Nanobody mutations at the interface with a polymerase nucleotidyl transferase domain-containing protein

The target was a polymerase nucleotidyl transferase domain-containing protein, with this sequence: MNKKTTDVINRLATVIAKKYRPEKIILFGSYAYGKPDEESDIDLLIVKETNRPFFERLYEVRRIASDVRRGYPFEPVVMTPRELKERLKISDQFFEDVLTRGKVLYAR

The starting nanobody, numbered sequentially along its chain, was: QVQLQESGGGLVQAGGSLRLSCAGSGRTSSIAEMAWFRQAPGKEREFVSSIAFDPGYMVYRDSVKGRFTIARDNAANAVYLQMNSLKPEDTAVYYCAAQVDPSFLVYWGQGTQVTVSS

Folding the sequences together gives this model.
């Protein structure tokens, strides 16, 4: 992964941490443990305590990120701690992989 | 898999009204929330409104609050967007989106054009 892409990912984590104030941000997918290409999404799992519905969380994070992502495709997933715990209780393989193979970019 | 079909777009004069519809087909029992987004030429796609299916919680972007109403028809696995007091600034392609539990997949419709003339 080149320096330009690494800088964008770090700036995304910084601005989201500052403006959205989540509990945790985890990089997963191609940029964390795969072979990314020009079409690869920047995939972030954002853990945020909130009572807001899914599309509102997604909208807010995308709005915060819009000036920083520099045209990179950006696919956030925003879950509450309770939602994440419920997935782990049922051994959801996707979330288990994100937590074991992902790169923690921010934790409060 | 979920497929979404928008309808109801068109040309309308400022101050007028339109009602958009979005019908879901396929594995619709897993849909937890549906939303409307819009995209004007040269701009990023922006959130308009959403409805969570249980308990029916609704969200609106500030600029449409009081003018637009989202509603769900449970029997038809459909959502509607009633758009009143339309302004030229509302001109965009309107997209329906559905979020499916327990995955993170979001399905998008093809879009329907809304044009508000002054």
């Amino acid at each position: 992964m080149n320096k330009k892409t690494t800088d964008v990912i770090n700036r995304l984590a910084t601005v989201i941490a500052k403006k959205y104030r989540p509990e945790k941000i985890i990089l997963f997918g191609s940029y964390a443990y795969g072979k990314p290409d020009e079409e690869s999404d920047i995939d972030l799992l954002i853990v945020k305590e909130t009572n807001r519905p899914f599309f509102e969380r997604l909208y807010e994070v995308r709005r915060i990120a819009s000036d920083v992502r520099r045209g990179y495709p950006f696919e956030p997933v925003v879950m509450t701690p309770r939602e994440l715990k419920e997935r782990l209780k049922i051994s959801d393989q996707f979330f288990e992989d994100v937590l074991t193979r992902g790169k923690v970019l921010y934790a409060r | 898999q979920v497929q979404l079909q928008e309808s109801g777009g068109g040309l309308v004069q400022a101050g007028g009204s339109l009602r958009l519809s979005c019908a879901g087909s396929g594995r619709t029992s897993s849909i937890a929330e549906m939303a409307w987004f819009r995209q004007a030429p040269g701009k990023e796609r922006e959130f308009v409104s959403s409805i969570a299916f249980d308990p029916g919680y609704m969200v609106y972007r500030d600029s449409v609050k009081g003018r637009f109403t989202i509603a769900r028809d449970n029997a038809a696995n459909a959502v509607y967007l009633q758009m009143n007091s339309l302004k030229p600034e509302d001109t965009a392609v309107y997209y329906c989106a559905a979020q499916v539990d327990p995955s993170f997949l979001v399905y998008w419709g093809q879009g329907t054009q809304v044009t508000v003339s002054s």

All structures and effects described here came from computation, and none was measured experimentally.

The first mutant changed proline 102 to glycine and valine 106 to isoleucine, both in the nanobody's CDR3. Pro102 had rested against target Arg87, and Val106 against target Phe54 and Phe55. For binding to the target, the pair was predicted to be beneficial, and the mutant became the parent sequence. Gly102 made a backbone hydrogen bond to Arg87, Ile106 kept both phenylalanines, and the nanobody's Tyr57 gained a hydrogen bond to target Arg52. A freer backbone or the larger hydrophobic side chain could have been responsible.

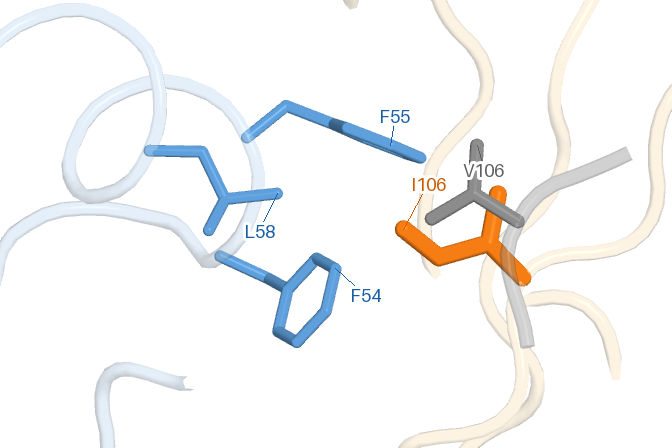
Valine 106 to isoleucine beside target Phe54, Phe55 and Leu58, with the old side chain gray, the new one orange and target residues blue. Dashes in these pictures mark polar contacts in a single prediction; the text goes by what most predictions agree on, which may be fewer bonds.

The next mutant combined valine 59 to isoleucine, glutamine 99 to isoleucine, glycine 102 to valine and phenylalanine 104 to histidine. The old residues had touched, respectively, target Glu56, the Phe54/Phe55 pair, Arg87, and Met79 with Phe95. The set was expected to weaken the complex and was not kept. Ile59 added target Pro53, Ile99 held the same partners, and His104 shifted to target Val77 and Phe94. Val102 met target Met79 and Glu83 but lacked the hydrogen bond to Arg87, one possible cost alongside lost framework contacts with target Tyr59.

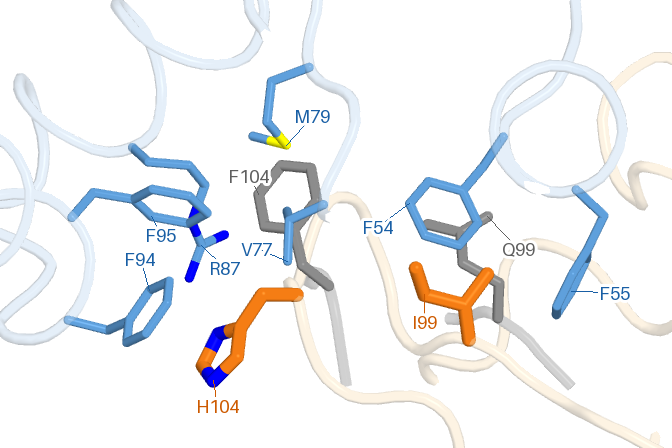
Phenylalanine 104 to histidine and glutamine 99 to isoleucine, with target Phe54, Phe55, Val77, Phe94 and Phe95.

Glutamate 33 to tyrosine in CDR1 was paired with serine 50 to asparagine in CDR2. Glu33 had lain against target Pro53, Phe54 and Phe55 and hydrogen-bonded to the backbone of both phenylalanines, while Ser50 had touched Phe55. Introducing them gave a steep decline in predicted binding, and the parent sequence stayed. The mutant could not be placed reliably on the target. Tyrosine probably could not replace the carboxylate as an acceptor for backbone amides, though asparagine may also have crowded Phe55.

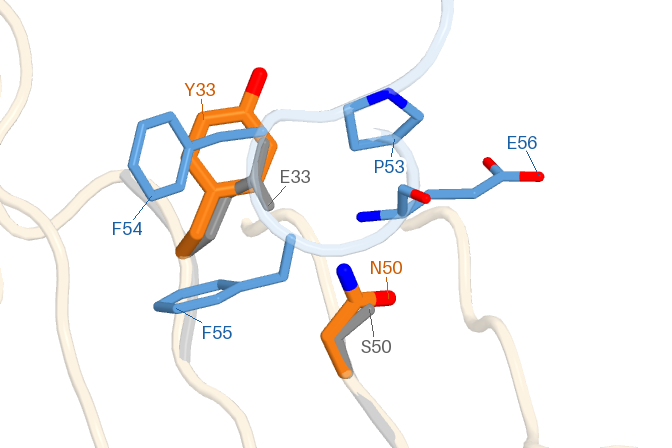
Glutamate 33 to tyrosine and serine 50 to asparagine, overlaid on the parent's pose near target Pro53, Phe54, Phe55 and Glu56.

Alanine 52 to valine altered a CDR2 residue that had touched target Pro53. One would have expected this mutant to bind more tightly than the parent sequence, which it replaced. Val52 had the same partner, and its extra methyl groups probably covered the nonpolar proline ring more fully. With no other mutation present, the gain belonged to this one.

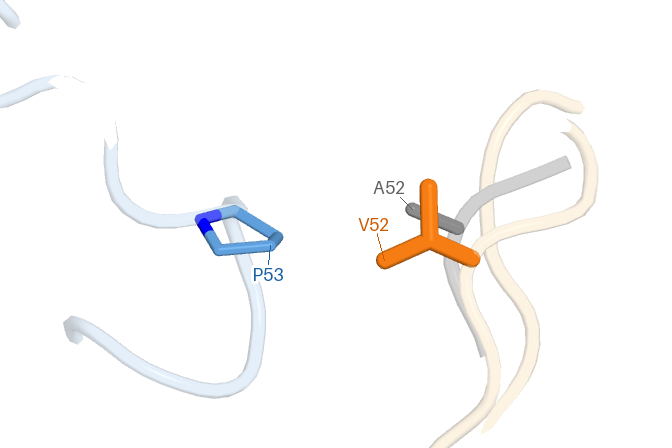
Alanine 52 to valine next to target Pro53.

Valine 59 to isoleucine returned, now with alanine 97 to glycine in CDR3. Val59 had contacted target Glu56, and Ala97 target Phe55. This mutant's predicted binding was far weaker than that of the parent sequence, and it was dropped. Ile59 again reached target Pro53 as well as Glu56, while Gly97 only grazed Phe55. Removing the methyl group may have left a gap or loosened the base of the loop, but Ile59 could not be ruled out.

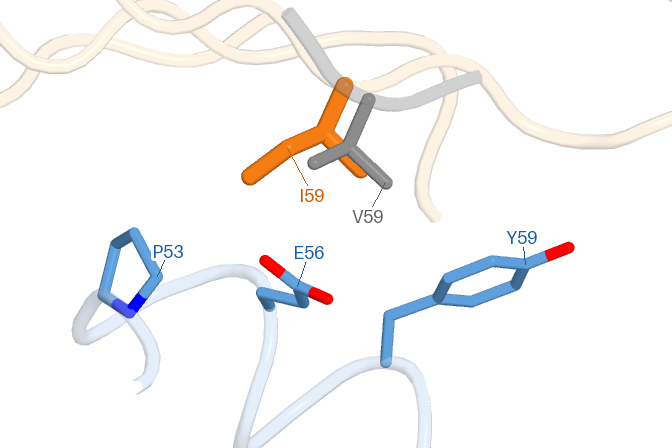
Valine 59 to isoleucine among target Pro53, Glu56 and Tyr59.

Valine 52 to threonine, valine 59 to serine, serine 103 to tyrosine and phenylalanine 104 to isoleucine came together. The valines had touched target Pro53 and Glu56 respectively, Ser103 had brushed target Phe54, and Phe104 had met target Phe94 and Phe95. For binding, the combination was predicted to be highly detrimental, and it was discarded. Thr52 stayed on Pro53, Ser59 hydrogen-bonded to Glu56, Tyr103 skimmed target Arg87, and Ile104 added target Val77. These contacts apparently did not make up for those lost between Ser50 and target Phe55 and between the framework and target Tyr59.

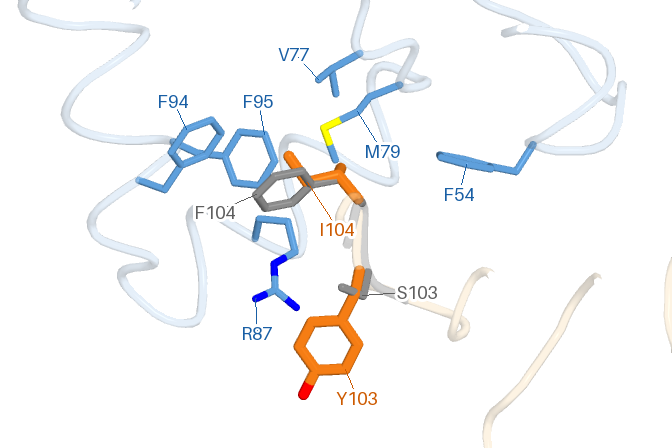
Phenylalanine 104 to isoleucine and serine 103 to tyrosine, with target Phe54, Val77, Arg87, Phe94 and Phe95.

Another mutant carried methionine 34 to arginine in CDR1, plus phenylalanine 53 to isoleucine, proline 55 to serine and methionine 58 to threonine in CDR2. Met34 had only brushed target Phe55, and the others had made no lasting contact. These mutations were expected to strengthen the complex, and all entered the parent sequence. Arg34 remained marginal and the rest stayed clear of the target, so contacts did not explain the gain. An effect on loop shape was possible.

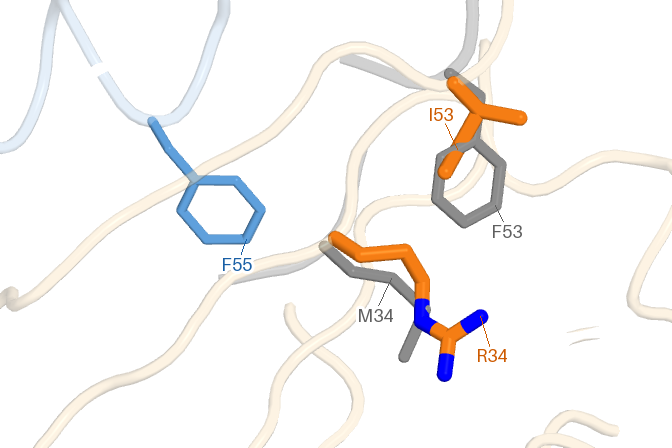
Methionine 34 to arginine and phenylalanine 53 to isoleucine, shown with target Phe55.

In CDR3, alanine 98 to leucine joined glycine 102 to arginine and phenylalanine 104 to tryptophan. Ala98 had grazed target Phe55, Gly102 had hydrogen-bonded to target Arg87, and Phe104 had sat among target Phe54, Met79, Glu83, Arg87 and Phe95. Introducing them gave essentially no shift in predicted binding, so the parent sequence was retained. Leu98 stayed peripheral, Arg102 preserved the backbone hydrogen bond, and Trp104 traded Phe54 and Glu83 for target Val77. This region seemed able to accept larger side chains without profiting from them.

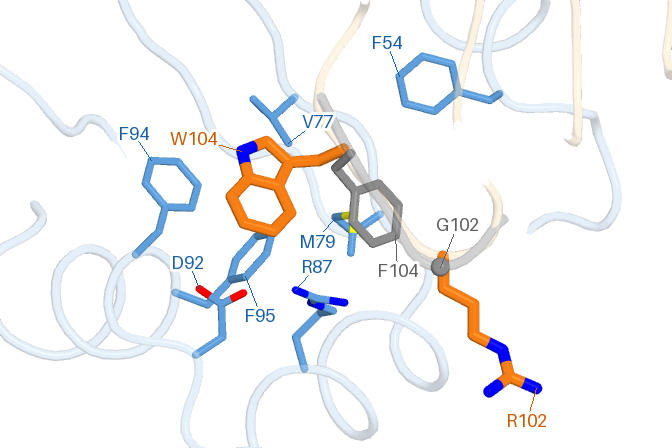
Phenylalanine 104 to tryptophan and glycine 102 to arginine, near target Val77, Met79, Arg87 and Phe95.

Glutamate 33 to lysine was tested with arginine 34 to histidine, alanine 98 to aspartate and phenylalanine 104 to tyrosine. Glu33 had bonded to the target backbone at Phe54 and Phe55, Arg34 and Ala98 had skimmed Phe55, and Phe104 had occupied the patch around target Met79 and Phe95. One would have expected much weaker binding than with the parent sequence, and the mutant was set aside. No dependable binding geometry emerged. Lysine cannot accept hydrogen bonds as glutamate does, which made it a plausible cause among the four.

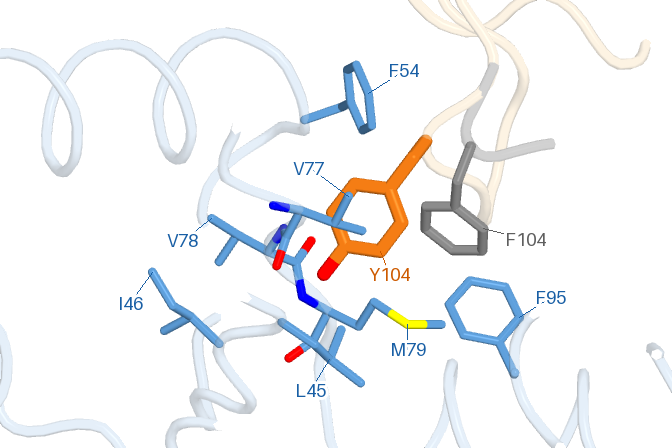
Phenylalanine 104 to tyrosine, overlaid on the parent's pose near target Phe54, Val77, Met79 and Phe95.

The following mutant had glutamate 33 to tyrosine, alanine 35 to phenylalanine, serine 50 to leucine and phenylalanine 104 to valine. Glu33, Ala35 and Ser50 had all bordered target Phe55, while Phe104 had reached target Phe54, Met79 and Phe95, among others. Its computed binding was far below that of the parent sequence, which stood. Its position on the target was uncertain. Three larger side chains probably filled the space that Phe55 needed, and the carboxylate was gone too.

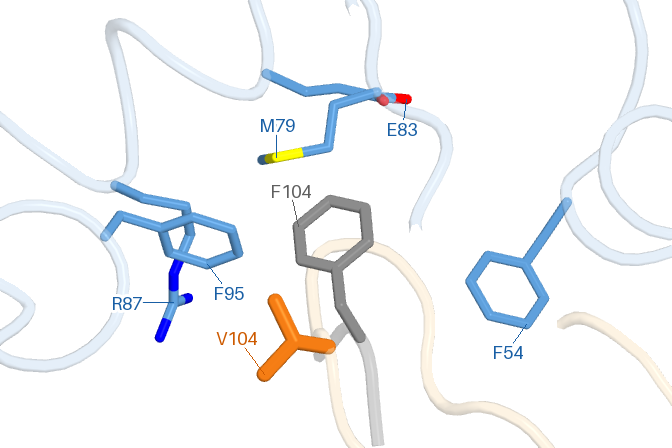
Phenylalanine 104 to valine, overlaid on the parent's pose with target Phe54, Met79, Glu83, Arg87 and Phe95.

Valine 59 to proline accompanied alanine 98 to valine, glycine 102 to isoleucine and phenylalanine 104 to tyrosine. The first three had met target Glu56, Phe55 (faintly) and Arg87 respectively, and Phe104 the patch around target Met79 and Phe95. For binding, the set was predicted to be very detrimental, and it was not adopted. Pro59 and Val98 kept their partners, but Ile102 lost the hydrogen bond to Arg87 and Tyr104 retained only Phe95. Glu33 also stopped nestling against target Pro53 and Phe54, suggesting a disturbance across the interface.

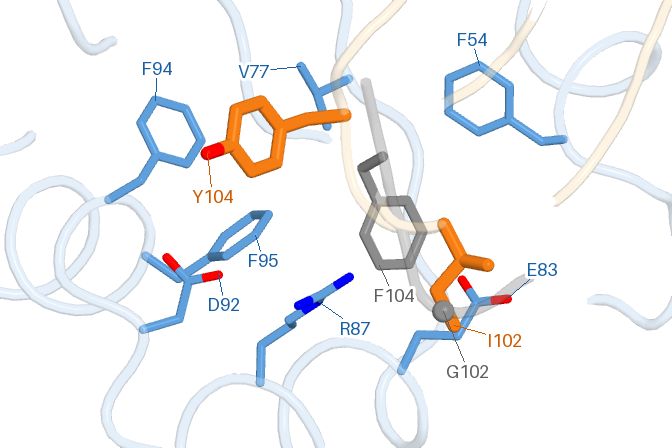
Phenylalanine 104 to tyrosine and glycine 102 to isoleucine, with target Phe54, Glu83, Arg87 and Phe95.

Tyrosine 57 to isoleucine was combined with glutamine 99 to leucine and phenylalanine 104 to histidine. Tyr57 had hydrogen-bonded to target Arg52 and Glu56 and touched Pro53, Gln99 had lain against target Phe54 and Phe55, and Phe104 had spanned target Phe54, Met79, Glu83, Arg87 and Phe95. The trio was expected to strengthen the complex and was carried into the parent sequence. Ile57 only brushed Pro53, Leu99 kept both phenylalanines, and His104 settled among target Phe54, Val77, Phe94 and Phe95. Ser103 now leaned on Arg87, and Gly102 lost its hydrogen bond there. Leucine plausibly suited the aromatic rings better than a polar amide did. His104 had also appeared in an earlier, weaker mutant, so it could not be credited by itself.

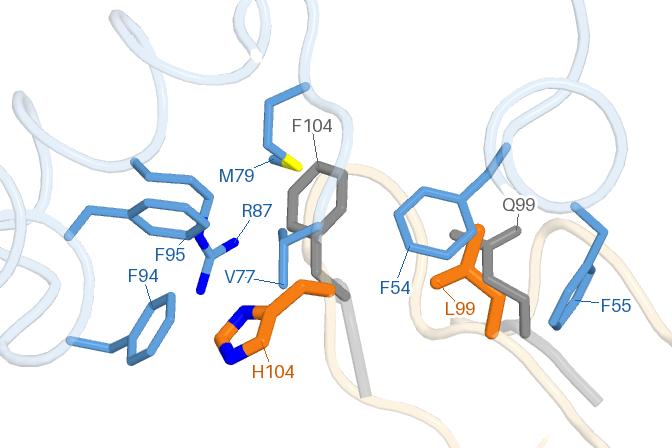
Phenylalanine 104 to histidine and glutamine 99 to leucine, among target Phe54, Phe55, Val77, Phe94 and Phe95.

Alanine 35 to valine came with valine 59 to asparagine and histidine 104 to tryptophan. Ala35 had touched target Phe55, Val59 target Glu56, and His104 target Phe54, Val77, Phe94 and Phe95. Introducing them brought a large drop in predicted binding, and none was kept. The modelled complex was too uncertain to give contacts. Since Trp104 had been tolerated in another background, crowding at position 35 or the polar residue at 59 seemed likelier causes.

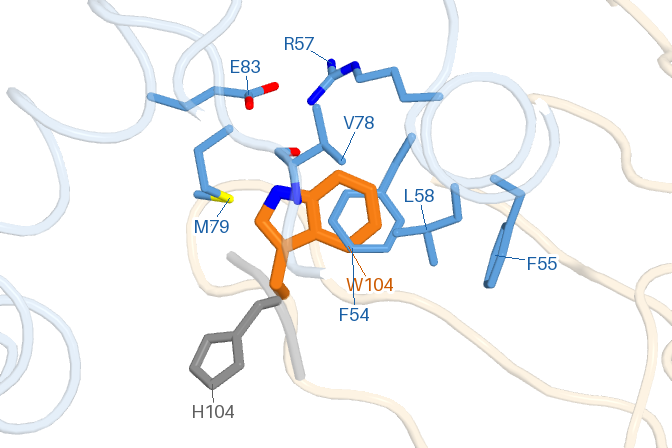
Histidine 104 to tryptophan, overlaid on the parent's pose near target Phe54, Phe55, Leu58 and Met79.

Glutamate 33 to isoleucine, valine 59 to asparagine, leucine 99 to isoleucine and histidine 104 to isoleucine formed another mutant. Glu33 and Leu99 had engaged target Phe54 and Phe55, Val59 target Glu56, and His104 the cluster around target Phe94. One would have expected it to bind far more weakly than the parent sequence, which was left in place. No trustworthy arrangement was found, as in the earlier mutants lacking an acid at position 33. Isoleucine's inability to hydrogen-bond to the target backbone was a likely contributor.

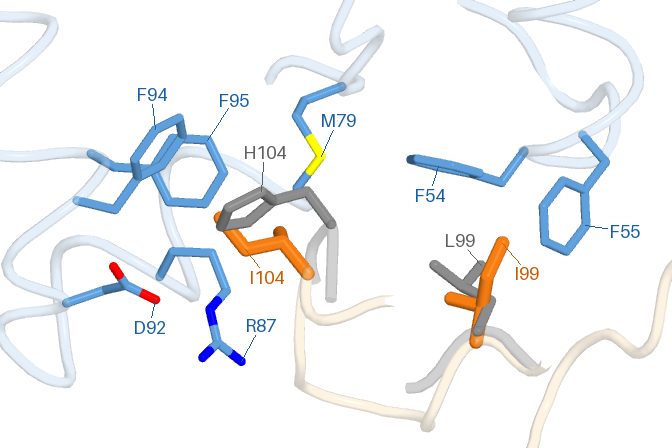
Histidine 104 to isoleucine and leucine 99 to isoleucine, overlaid on the parent's pose with target Phe54, Phe55, Phe94 and Phe95.

Alanine 35 to valine was then paired with leucine 99 to tyrosine. Both old residues had contacted target Phe55, and Leu99 also Phe54. Predicted binding was much weaker than that of the parent sequence, and the pair was rejected. The new side chains kept those partners, but Ser103 left target Arg87 and His104 left Phe54, while Gly102 regained its bond to Arg87. Extra bulk around Phe55 may have displaced CDR3.

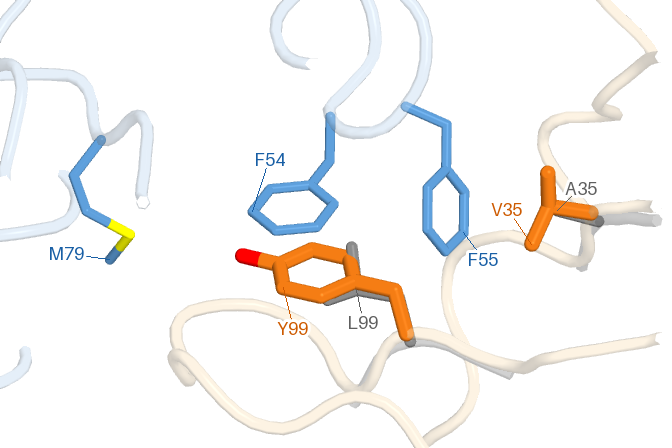
Leucine 99 to tyrosine and alanine 35 to valine, beside target Phe54, Phe55 and Met79.

Glycine 102 to leucine and serine 103 to histidine changed neighboring CDR3 residues. Gly102 had skimmed target Met79, Glu83 and Arg87, and Ser103 had rested on Arg87. For binding, the mutations were predicted to be strongly detrimental, and the parent sequence was unchanged. Leu102 lay against Glu83, and His103 touched Arg87 and target Phe95, which His104 no longer reached. His103 may have displaced its neighbor, and leucine was arguably a poor match for a charged surface.

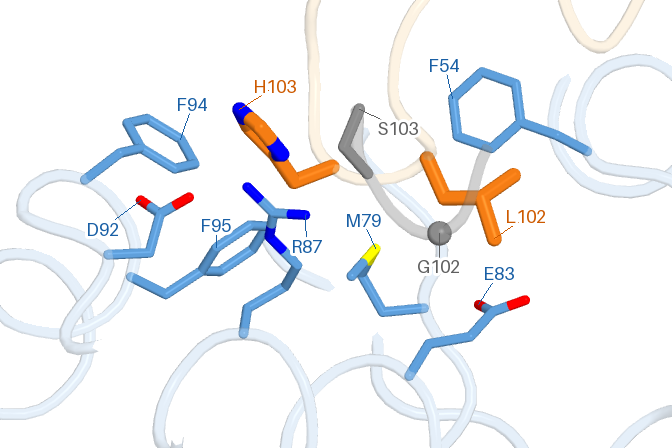
Serine 103 to histidine and glycine 102 to leucine, near target Glu83, Arg87 and Phe95.

Serine 30 to leucine, glutamate 33 to aspartate, arginine 34 to methionine and leucine 99 to lysine were made together. Ser30 had had no stable partner, Arg34 had grazed target Phe55, and Glu33 and Leu99 had engaged target Phe54 and Phe55. The set was expected to weaken the complex and was not retained. Leu30 and Met34 remained peripheral, and Lys99 put a charge beside both rings. Asp33 touched only Phe55 and lost the backbone hydrogen bonds, probably because it was too short to reach.

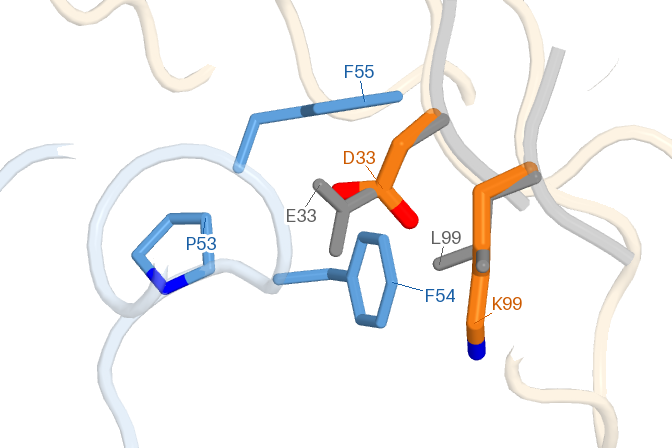
Glutamate 33 to aspartate and leucine 99 to lysine, with target Pro53, Phe54 and Phe55.

Valine 52 to isoleucine was joined by serine 103 to threonine, histidine 104 to arginine and isoleucine 106 to phenylalanine. The old residues had touched, in order, target Pro53, Arg87, the cluster around Phe94, and Phe55. Introducing them gave a sharp fall in predicted binding, and the mutant was dropped. Ile52 kept Pro53 and Phe106 added target Phe54 and Leu58, but Thr103 drew back from Arg87 and Arg104 held only target Val77 and Phe94. Ser50 lost Phe55 and the framework lost target Tyr59, so the added bulk may have tilted the nanobody.

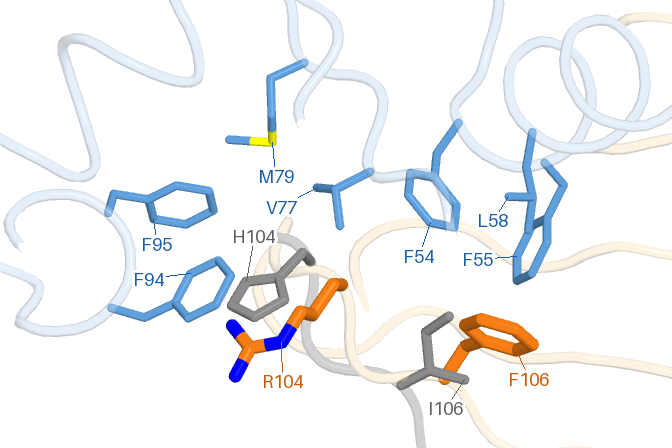
Histidine 104 to arginine and isoleucine 106 to phenylalanine, with target Phe54, Phe55, Leu58, Val77 and Phe94.

The best design overall, predicted to bind far better than the starting nanobody and with a confidently modelled interface, was the mutant that introduced Ile57, Leu99 and His104: QVQLQESGGGLVQAGGSLRLSCAGSGRTSSIAERAWFRQAPGKEREFVSSIVIDSGITVYRDSVKGRFTIARDNAANAVYLQMNSLKPEDTAVYYCAALVDGSHLIYWGQGTQVTVSS

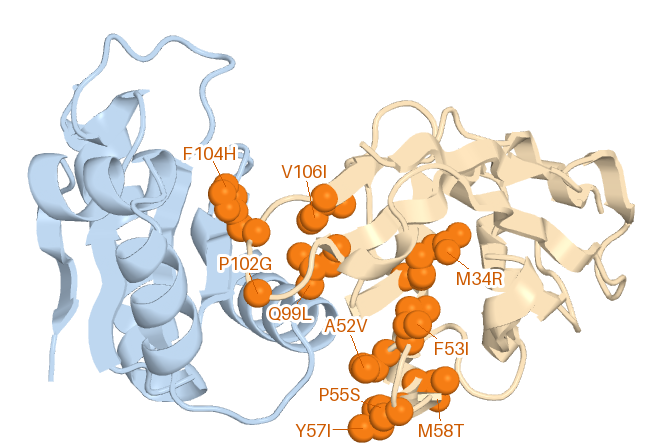
The final complex, with the target pale blue, the nanobody pale orange and side chains that differ from the start as orange spheres.

The predictions favored a binder built around target Phe54 and Phe55. They favored glutamate at nanobody position 33, where it could reach the backbone of both residues, and every mutant that replaced it fared worse. Around Phe55, they favored small side chains at 35 and 50, alanine at 97, the framework rings of Phe37 and Phe47, and medium-sized aliphatic residues at 99 and 106. Valine at 52 suited target Pro53, the only gain traced to one mutation.

Toward the edges, the preferred design kept Val59 on target Glu56, Arg61 and Asp62 on target Tyr59, and a salt bridge from Glu44 to target Arg69. In CDR3, it had small residues at 102 and 103 near target Arg87, and a ring at 104 against target Val77, Phe94 and Phe95. Although they were only tested in combination, the changes the predictions argued against were removing or shortening the acid at 33, crowding Phe55, replacing Val59, and putting bulky aliphatic residues at 102.